Designing a minibinder for a SnoaL-like protein

The target is a SnoaL-like domain-containing protein from Pseudonocardia.

Target sequence: MFEALAGALAAREWDTAAELYAEDVQVTNRFDPDGPVTKTGRAAVRDFFVGLGSKLDSLTIERPTLYPGSDPEYLTAEFDFAAIAGGGAAKFTLPAVFILRVRDGLIIESRDYIGPRQS

Starting binder sequence: SEELQRALEYAAWIFLFSKDDRKLEEALNEFYEVIENANEEDREEWGPIFIALVPAVIRHLRARQ

In silico complex, binder last:
Amino acid sequence: MFEALAGALAAREWDTAAELYAEDVQVTNRFDPDGPVTKTGRAAVRDFFVGLGSKLDSLTIERPTLYPGSDPEYLTAEFDFAAIAGGGAAKFTLPAVFILRVRDGLIIESRDYIGPRQS
Amino acid sequence: SEELQRALEYAAWIFLFSKDDRKLEEALNEFYEVIENANEEDREEWGPIFIALVPAVIRHLRARQ
């Protein structure tokens, strides 16, 4: 499941990535530079992935570590987003943690904590 | 240089997630300033990276008009 998300993003299959999320999913980016942002619904998640794809040449998940919660629906993923932009010239990583709630093989809630690295 | 890499990461983070065009412009200006204040070796390495990134940002900003 998390591996399927990673594979879809690397393949630039934005619909496939969004289908891993429940139709009524809630995704909160707690570290959004504009203040915390919540996306509601699979369509909003899809639009966000399409938006990332329009800005980047490549987006991959690197070095994932998965931490199962005591509640079996919860899974925390710690990883680096590795990205390439500017026709291959700009390469960077953003450390990330997703706290995922999963039901029936779908992500029903995600709390996202994404970069940038501090000094 | 760690400072240059962090400046790129910050600008990229703003580029990817912020809807505020002023924040993006400010982040790119800060990245440019870090490059301009760097030693000659770093300026030669990082100047082309900044220049390659700018068209992608401009294309994104124009698509939002």
């Amino acid at each position: 499941m998390f591996e399927a998300l990673a594979g879809a993003l690397a393949a630039r299959e934005w619909d496939t990535a969004a289908e891993l999320y429940a139709e009524d999913v809630q995704v909160t980016n707690r570290f959004d530079p504009d203040g915390p942002v919540t996306k509601t619904g699979r369509a909003a998640v899809r639009d966000f992935f399409v938006g990332l794809g329009s800005k980047l040449d490549s987006l991959t998940i690197e070095r994932p570590t998965l931490y199962p919660g005591s509640d079996p629906e919860y899974l925390t993923a710690e990883f680096d987003f590795a990205a390439i932009a500017g026709g291959g010239a700009a390469k960077f990583t953003l450390p990330a943690v997703f706290i995922l709630r999963v039901r029936d093989g779908l992500i029903i809630e995600s709390r996202d904590y994404i970069g940038p690295r501090q000094s | 240089s760690e400072e240059l890499q962090r400046a790129l990461e910050y600008a990229a983070w703003i580029f990817l997630f912020s809807k505020d065009d002023r924040k993006l412009e400010e982040a790119l200006n800060e990245f440019y300033e870090v490059i301009e204040n760097a030693n000659e070796e770093d300026r030669e390495e990082w100047g082309p990276i900044f220049i390659a990134l700018v068209p992608a940002v401009i294309r994104h900003l124009r698509a939002r008009q």

All structures and binding outcomes here are computed, not measured.

1. Problem: The starting binder is our template. What happens when its first helix takes glutamine 5 to tyrosine and glutamate 9 to alanine? Solution: Computed binding holds steady. Gln5 only grazes the target, and Tyr5 makes no lasting contact. Ala9 gives up a salt bridge to the target's Arg117, suggesting that this bridge is dispensable. The template stays.

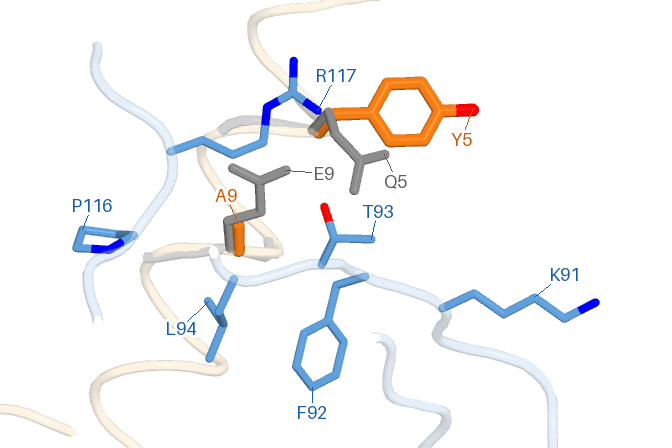
Glutamine 5 to tyrosine and glutamate 9 to alanine near the target's Lys91, Phe92 and Arg117, with old side chains gray, new ones orange and target residues blue. Throughout, dashed lines are the polar contacts of just the one model drawn; some don't hold up in repeat predictions, and the text doesn't count them.

2. Problem: What about phenylalanine 15 to alanine in helix 1, with isoleucine 49 to phenylalanine in helix 3? Solution: The pair is predicted to be tolerated, without gain. Both positions lose their target partners, Lys55 and Ala90 respectively. New contacts, including the binder's Phe50 against the target's Ala89, may compensate.

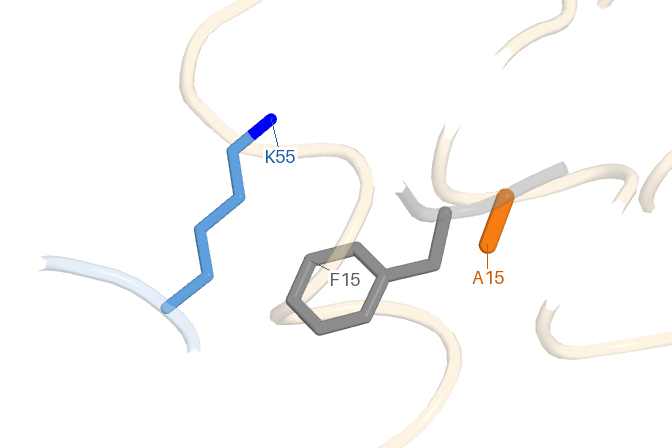
Phenylalanine 15 to alanine beside the target's Lys55.

3. Problem: How does leucine 16 to glutamine, in helix 1, fare? Solution: Computed binding goes down. Leu16 nestles among the target's Leu52, Lys55, Leu56 and Phe92. Gln16 keeps the backbone hydrogen bond to Lys55 but packs against only the two leucines. A polar amide probably suits this greasy patch poorly.

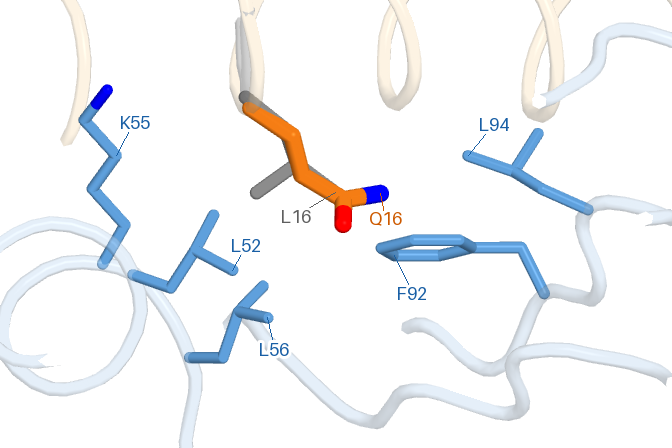
Leucine 16 to glutamine among the target's Leu52, Lys55, Leu56 and Phe92.

4. Problem: What follows from tryptophan 13 to leucine, in the same helix? Solution: The mutation is predicted to be very damaging. Trp13 lies against the target's Pro33, Gly115 and Pro116 and hydrogen-bonds to the backbone of Ile114 and Gly115. Leucine still packs here, but misses Pro33 and has no ring NH to donate.

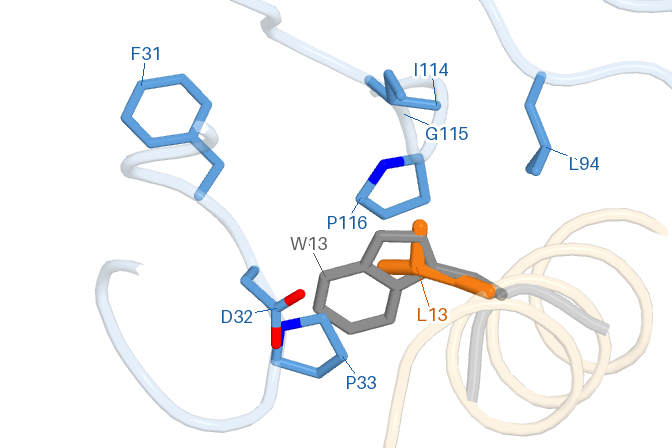
Tryptophan 13 to leucine near the target's Pro33, Ile114, Gly115 and Pro116.

5. Problem: What does leucine 16 to phenylalanine do? Solution: It lowers computed binding. The ring keeps leucine's partners and adds the target's Leu94, but the binder's Trp13 loses its hydrogen bond to the target's Gly115. That bond also vanishes in tolerated variants, so the contacts give no clear explanation; the ring may be too bulky.

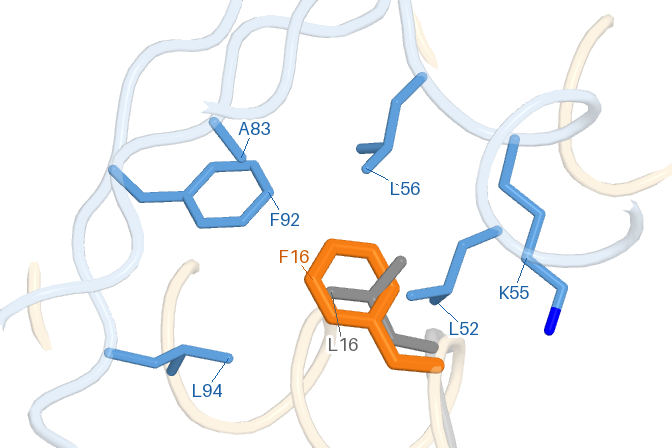
Leucine 16 to phenylalanine among the target's Leu52, Leu56, Phe92 and Leu94.

6. Problem: Suppose we combine leucine 16 to isoleucine with leucine 53 to glutamine, in helix 3? Solution: Computed binding goes down sharply, and the variant cannot be placed reliably on the target. Isoleucine branches close to the backbone and may fit Leu16's patch badly. Leu53 only brushes the target's Ala85, Gly86 and Ala90, but might support the binder's fold. Either mutation could be responsible.

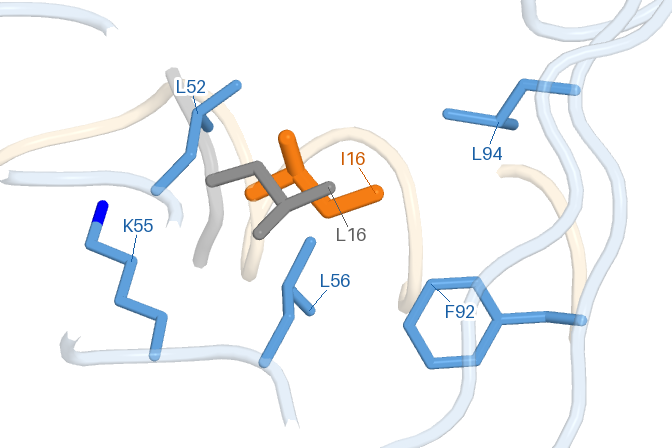
Leucine 16 to isoleucine near the target's Leu52, Leu56 and Phe92.

7. Problem: And tryptophan 13 to isoleucine? Solution: Heavy damage is predicted. Ile13 reaches the target's Pro33, Leu94, Gly115 and Pro116, yet forms neither of tryptophan's hydrogen bonds. Together with the leucine variant, this suggests that the site needs the broad indole ring, its hydrogen-bond donor, or both.

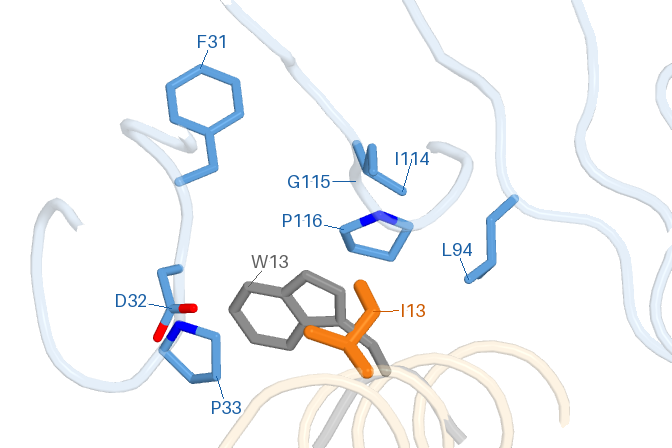
Tryptophan 13 to isoleucine near the target's Pro33, Leu94, Gly115 and Pro116.

8. Problem: What comes of glutamate 9 to proline? Solution: Computed binding drops steeply. The salt bridge to the target's Arg117 disappears, but it also does so in the tolerated alanine variant. The likelier cause is that proline, lacking a backbone NH, distorts the helix carrying the binder's Trp13 and Leu16.

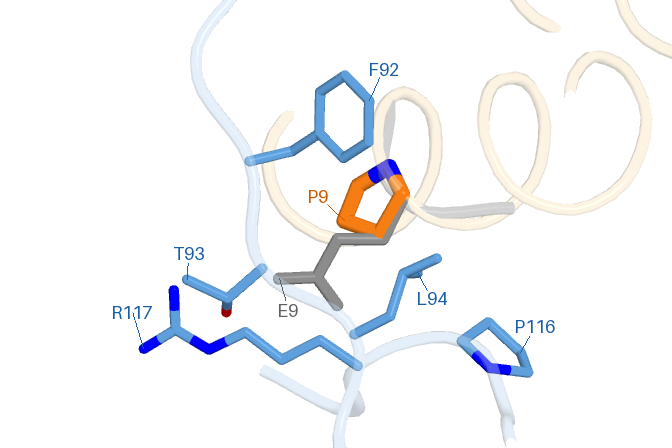
Glutamate 9 to proline near the target's Thr93, Pro116 and Arg117.

9. Problem: How about glutamate 9 to aspartate? Solution: Computed binding goes up, and this variant becomes the template. The shorter acid loses the bridge to the target's Arg117 and only skims the surface. Elsewhere, the binder's Gln5 gains a hydrogen bond to the target's Lys91 backbone, while Leu8 and Ile49 meet the target's Ala90 and Ala89, respectively. The binder may be settling better against this strand.

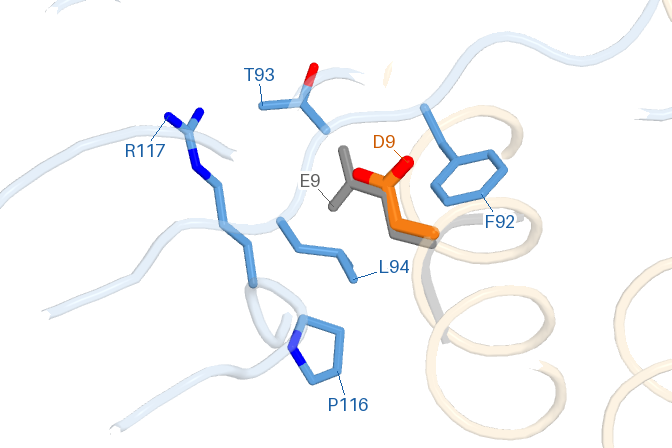
Glutamate 9 to aspartate near the target's Phe92, Thr93 and Arg117.

10. Problem: What if we pair phenylalanine 17 to isoleucine, in helix 1, with lysine 23 to glutamate, in helix 2? Solution: The pair is predicted to be severely damaging, leaving no trustworthy binding position. In the template, Phe17 rests on the target's Pro33, Phe48 and Ile114, while Lys23 bonds to the Pro33 backbone and forms a salt bridge with Asp34. Isoleucine may underfill the first site and glutamate may repel Asp34, but their effects cannot be separated.

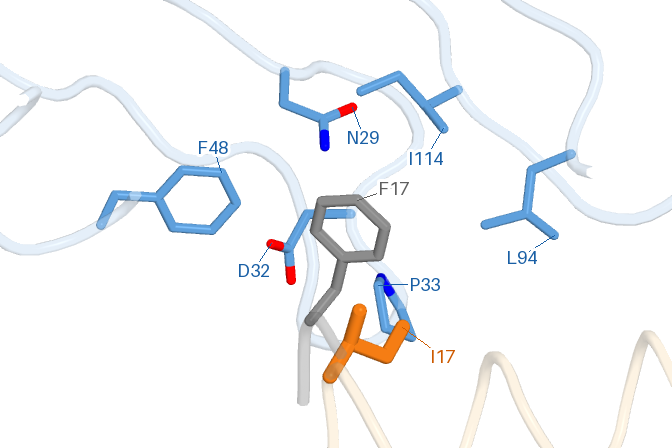
Phenylalanine 17 to isoleucine, overlaid on the template's pose, near the target's Pro33, Phe48 and Ile114.

11. Problem: What results from alanine 12 to glycine, in helix 1, plus glutamate 40 to proline, in helix 3? Solution: Together they are predicted to be advantageous, and both enter the template. Gly12 gives up most of alanine's contact with the target's Phe92, while the binder's Asp9 gains a hydrogen bond to the target's Thr93 backbone. Removing a methyl group may let the helix approach more closely. Position 40 has no stable target contact either way, though proline might steady the start of its helix. Neither mutation can be credited alone.

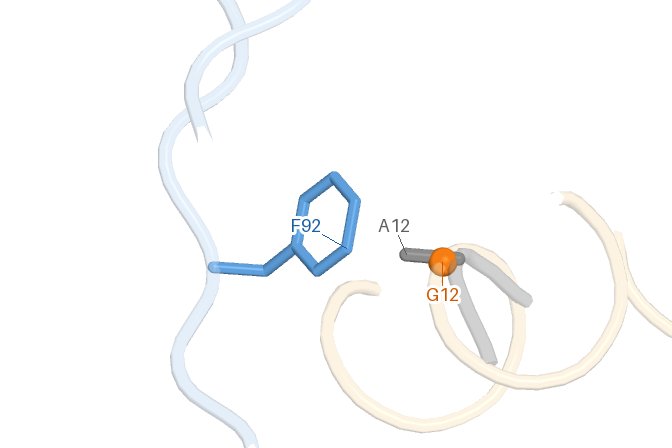
Alanine 12 to glycine beside the target's Phe92.

12. Problem: Does isoleucine 14 to methionine, in helix 1, make a difference? Solution: Computed binding is essentially unchanged. Both side chains lean on the target's Pro33, which seems to accept either hydrophobic shape. The template keeps isoleucine.

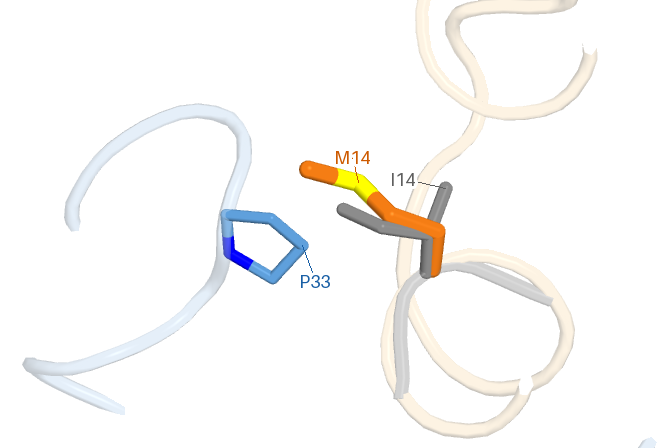
Isoleucine 14 to methionine beside the target's Pro33.

13. Problem: What happens with leucine 8 to threonine, in helix 1, and alanine 52 to glycine, in helix 3? Solution: Down goes computed binding, by a wide margin. Leu8 covers the target's Ala90 and Phe92, and Ala52 sits against its Gly86; the smaller replacements hardly reach the surface. The binder's Gln5 also loses its bond to the target's Lys91. Both mutations remove packing and could loosen their helices, so the cause remains ambiguous.

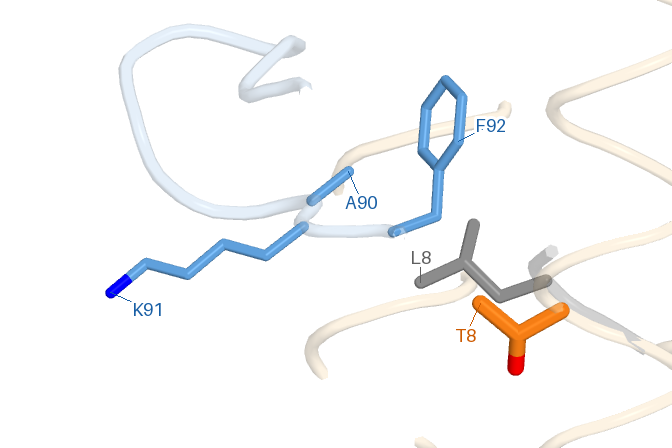
Leucine 8 to threonine near the target's Ala90, Lys91 and Phe92.

14. Problem: Where does aspartate 9 to tyrosine lead? Solution: The prediction is strongly damaging, with no dependable placement on the target. In the current template, Asp9 both bonds to the target's Thr93 backbone and forms a salt bridge with Arg117. Tyrosine removes the charge and probably crowds this spot.

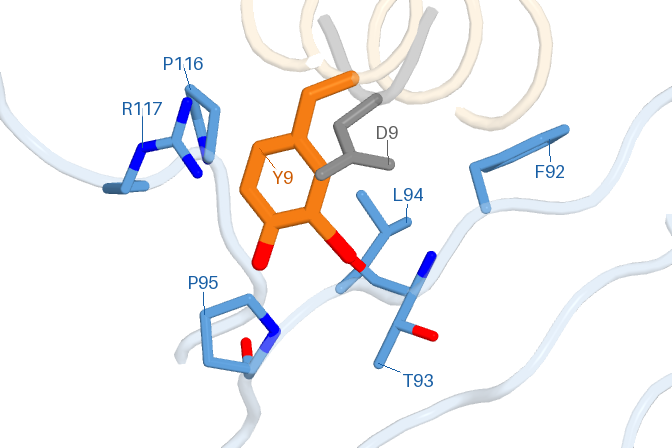
Aspartate 9 to tyrosine near the target's Thr93, Pro116 and Arg117.

15. Problem: How does phenylalanine 15 to glutamine compare? Solution: Computed binding goes down. The backbone hydrogen bond to the target's Lys55 survives, but the ring's packing against that lysine is lost. This may explain the decline, although the earlier paired alanine variant, on a different template, tolerates losing both contacts.

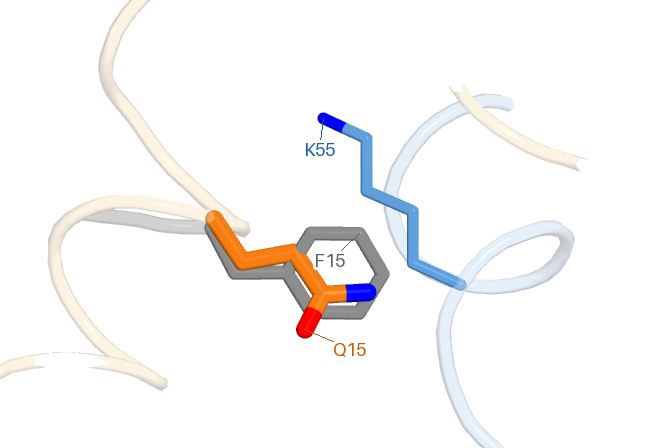
Phenylalanine 15 to glutamine beside the target's Lys55.

16. Problem: What about glutamate 36 to glutamine, in helix 2? Solution: The mutation is predicted to be tolerated, with no benefit. Neither residue keeps contact with the target, so the charge probably matters little. The template stays.

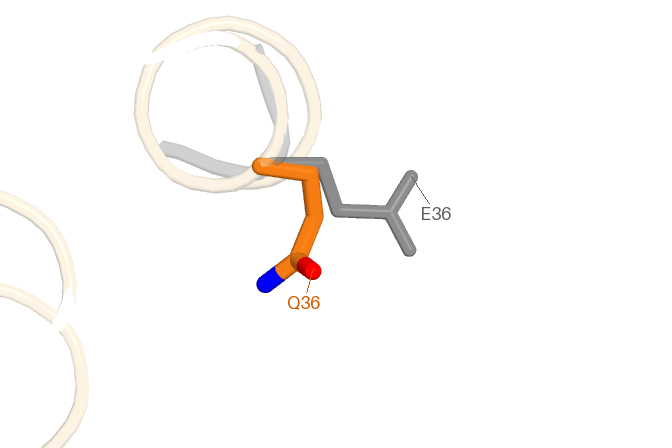
Glutamate 36 to glutamine, with no target residue close enough to draw.

The best design is variant 11, carrying glutamate 9 to aspartate, alanine 12 to glycine and glutamate 40 to proline. Its computed binding is far above that of the starting design, and its interface is modelled with confidence.

Final binder sequence: SEELQRALDYAGWIFLFSKDDRKLEEALNEFYEVIENANPEDREEWGPIFIALVPAVIRHLRARQ

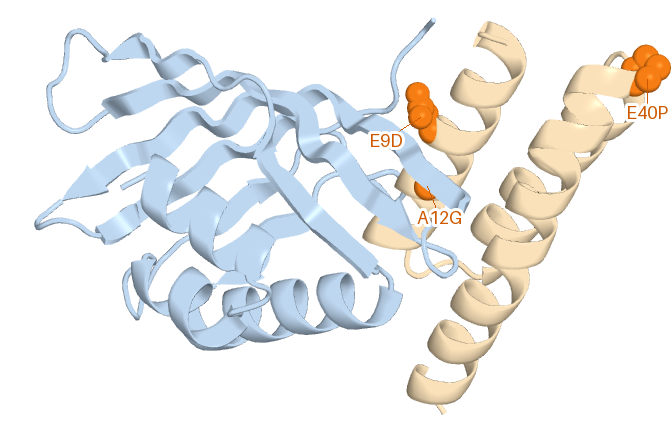
The final complex, with the target pale blue, the binder pale orange and side chains that differ from the start as orange spheres.

The predictions favor an interface carried by the binder's first helix. Trp13 packs by the target's Pro33 and Pro116 and bonds to the Ile114 backbone, while Leu16 fits among the target's Leu52, Leu56 and Phe92. Position 9 does best with a short acid facing the target's Thr93 and Arg117, with Gly12 and Pro40 favored as a pair. Position 15 prefers phenylalanine to glutamine, and position 14 accepts isoleucine or methionine. On the weaker evidence of paired mutations, the binder should keep hydrophobic Leu8, Phe17, Ala52 and Leu53, and a positive Lys23 opposite the target's Asp34. The predictions argue against aliphatic substitutes for Trp13, polar or bulkier residues at 16, and proline or tyrosine at 9.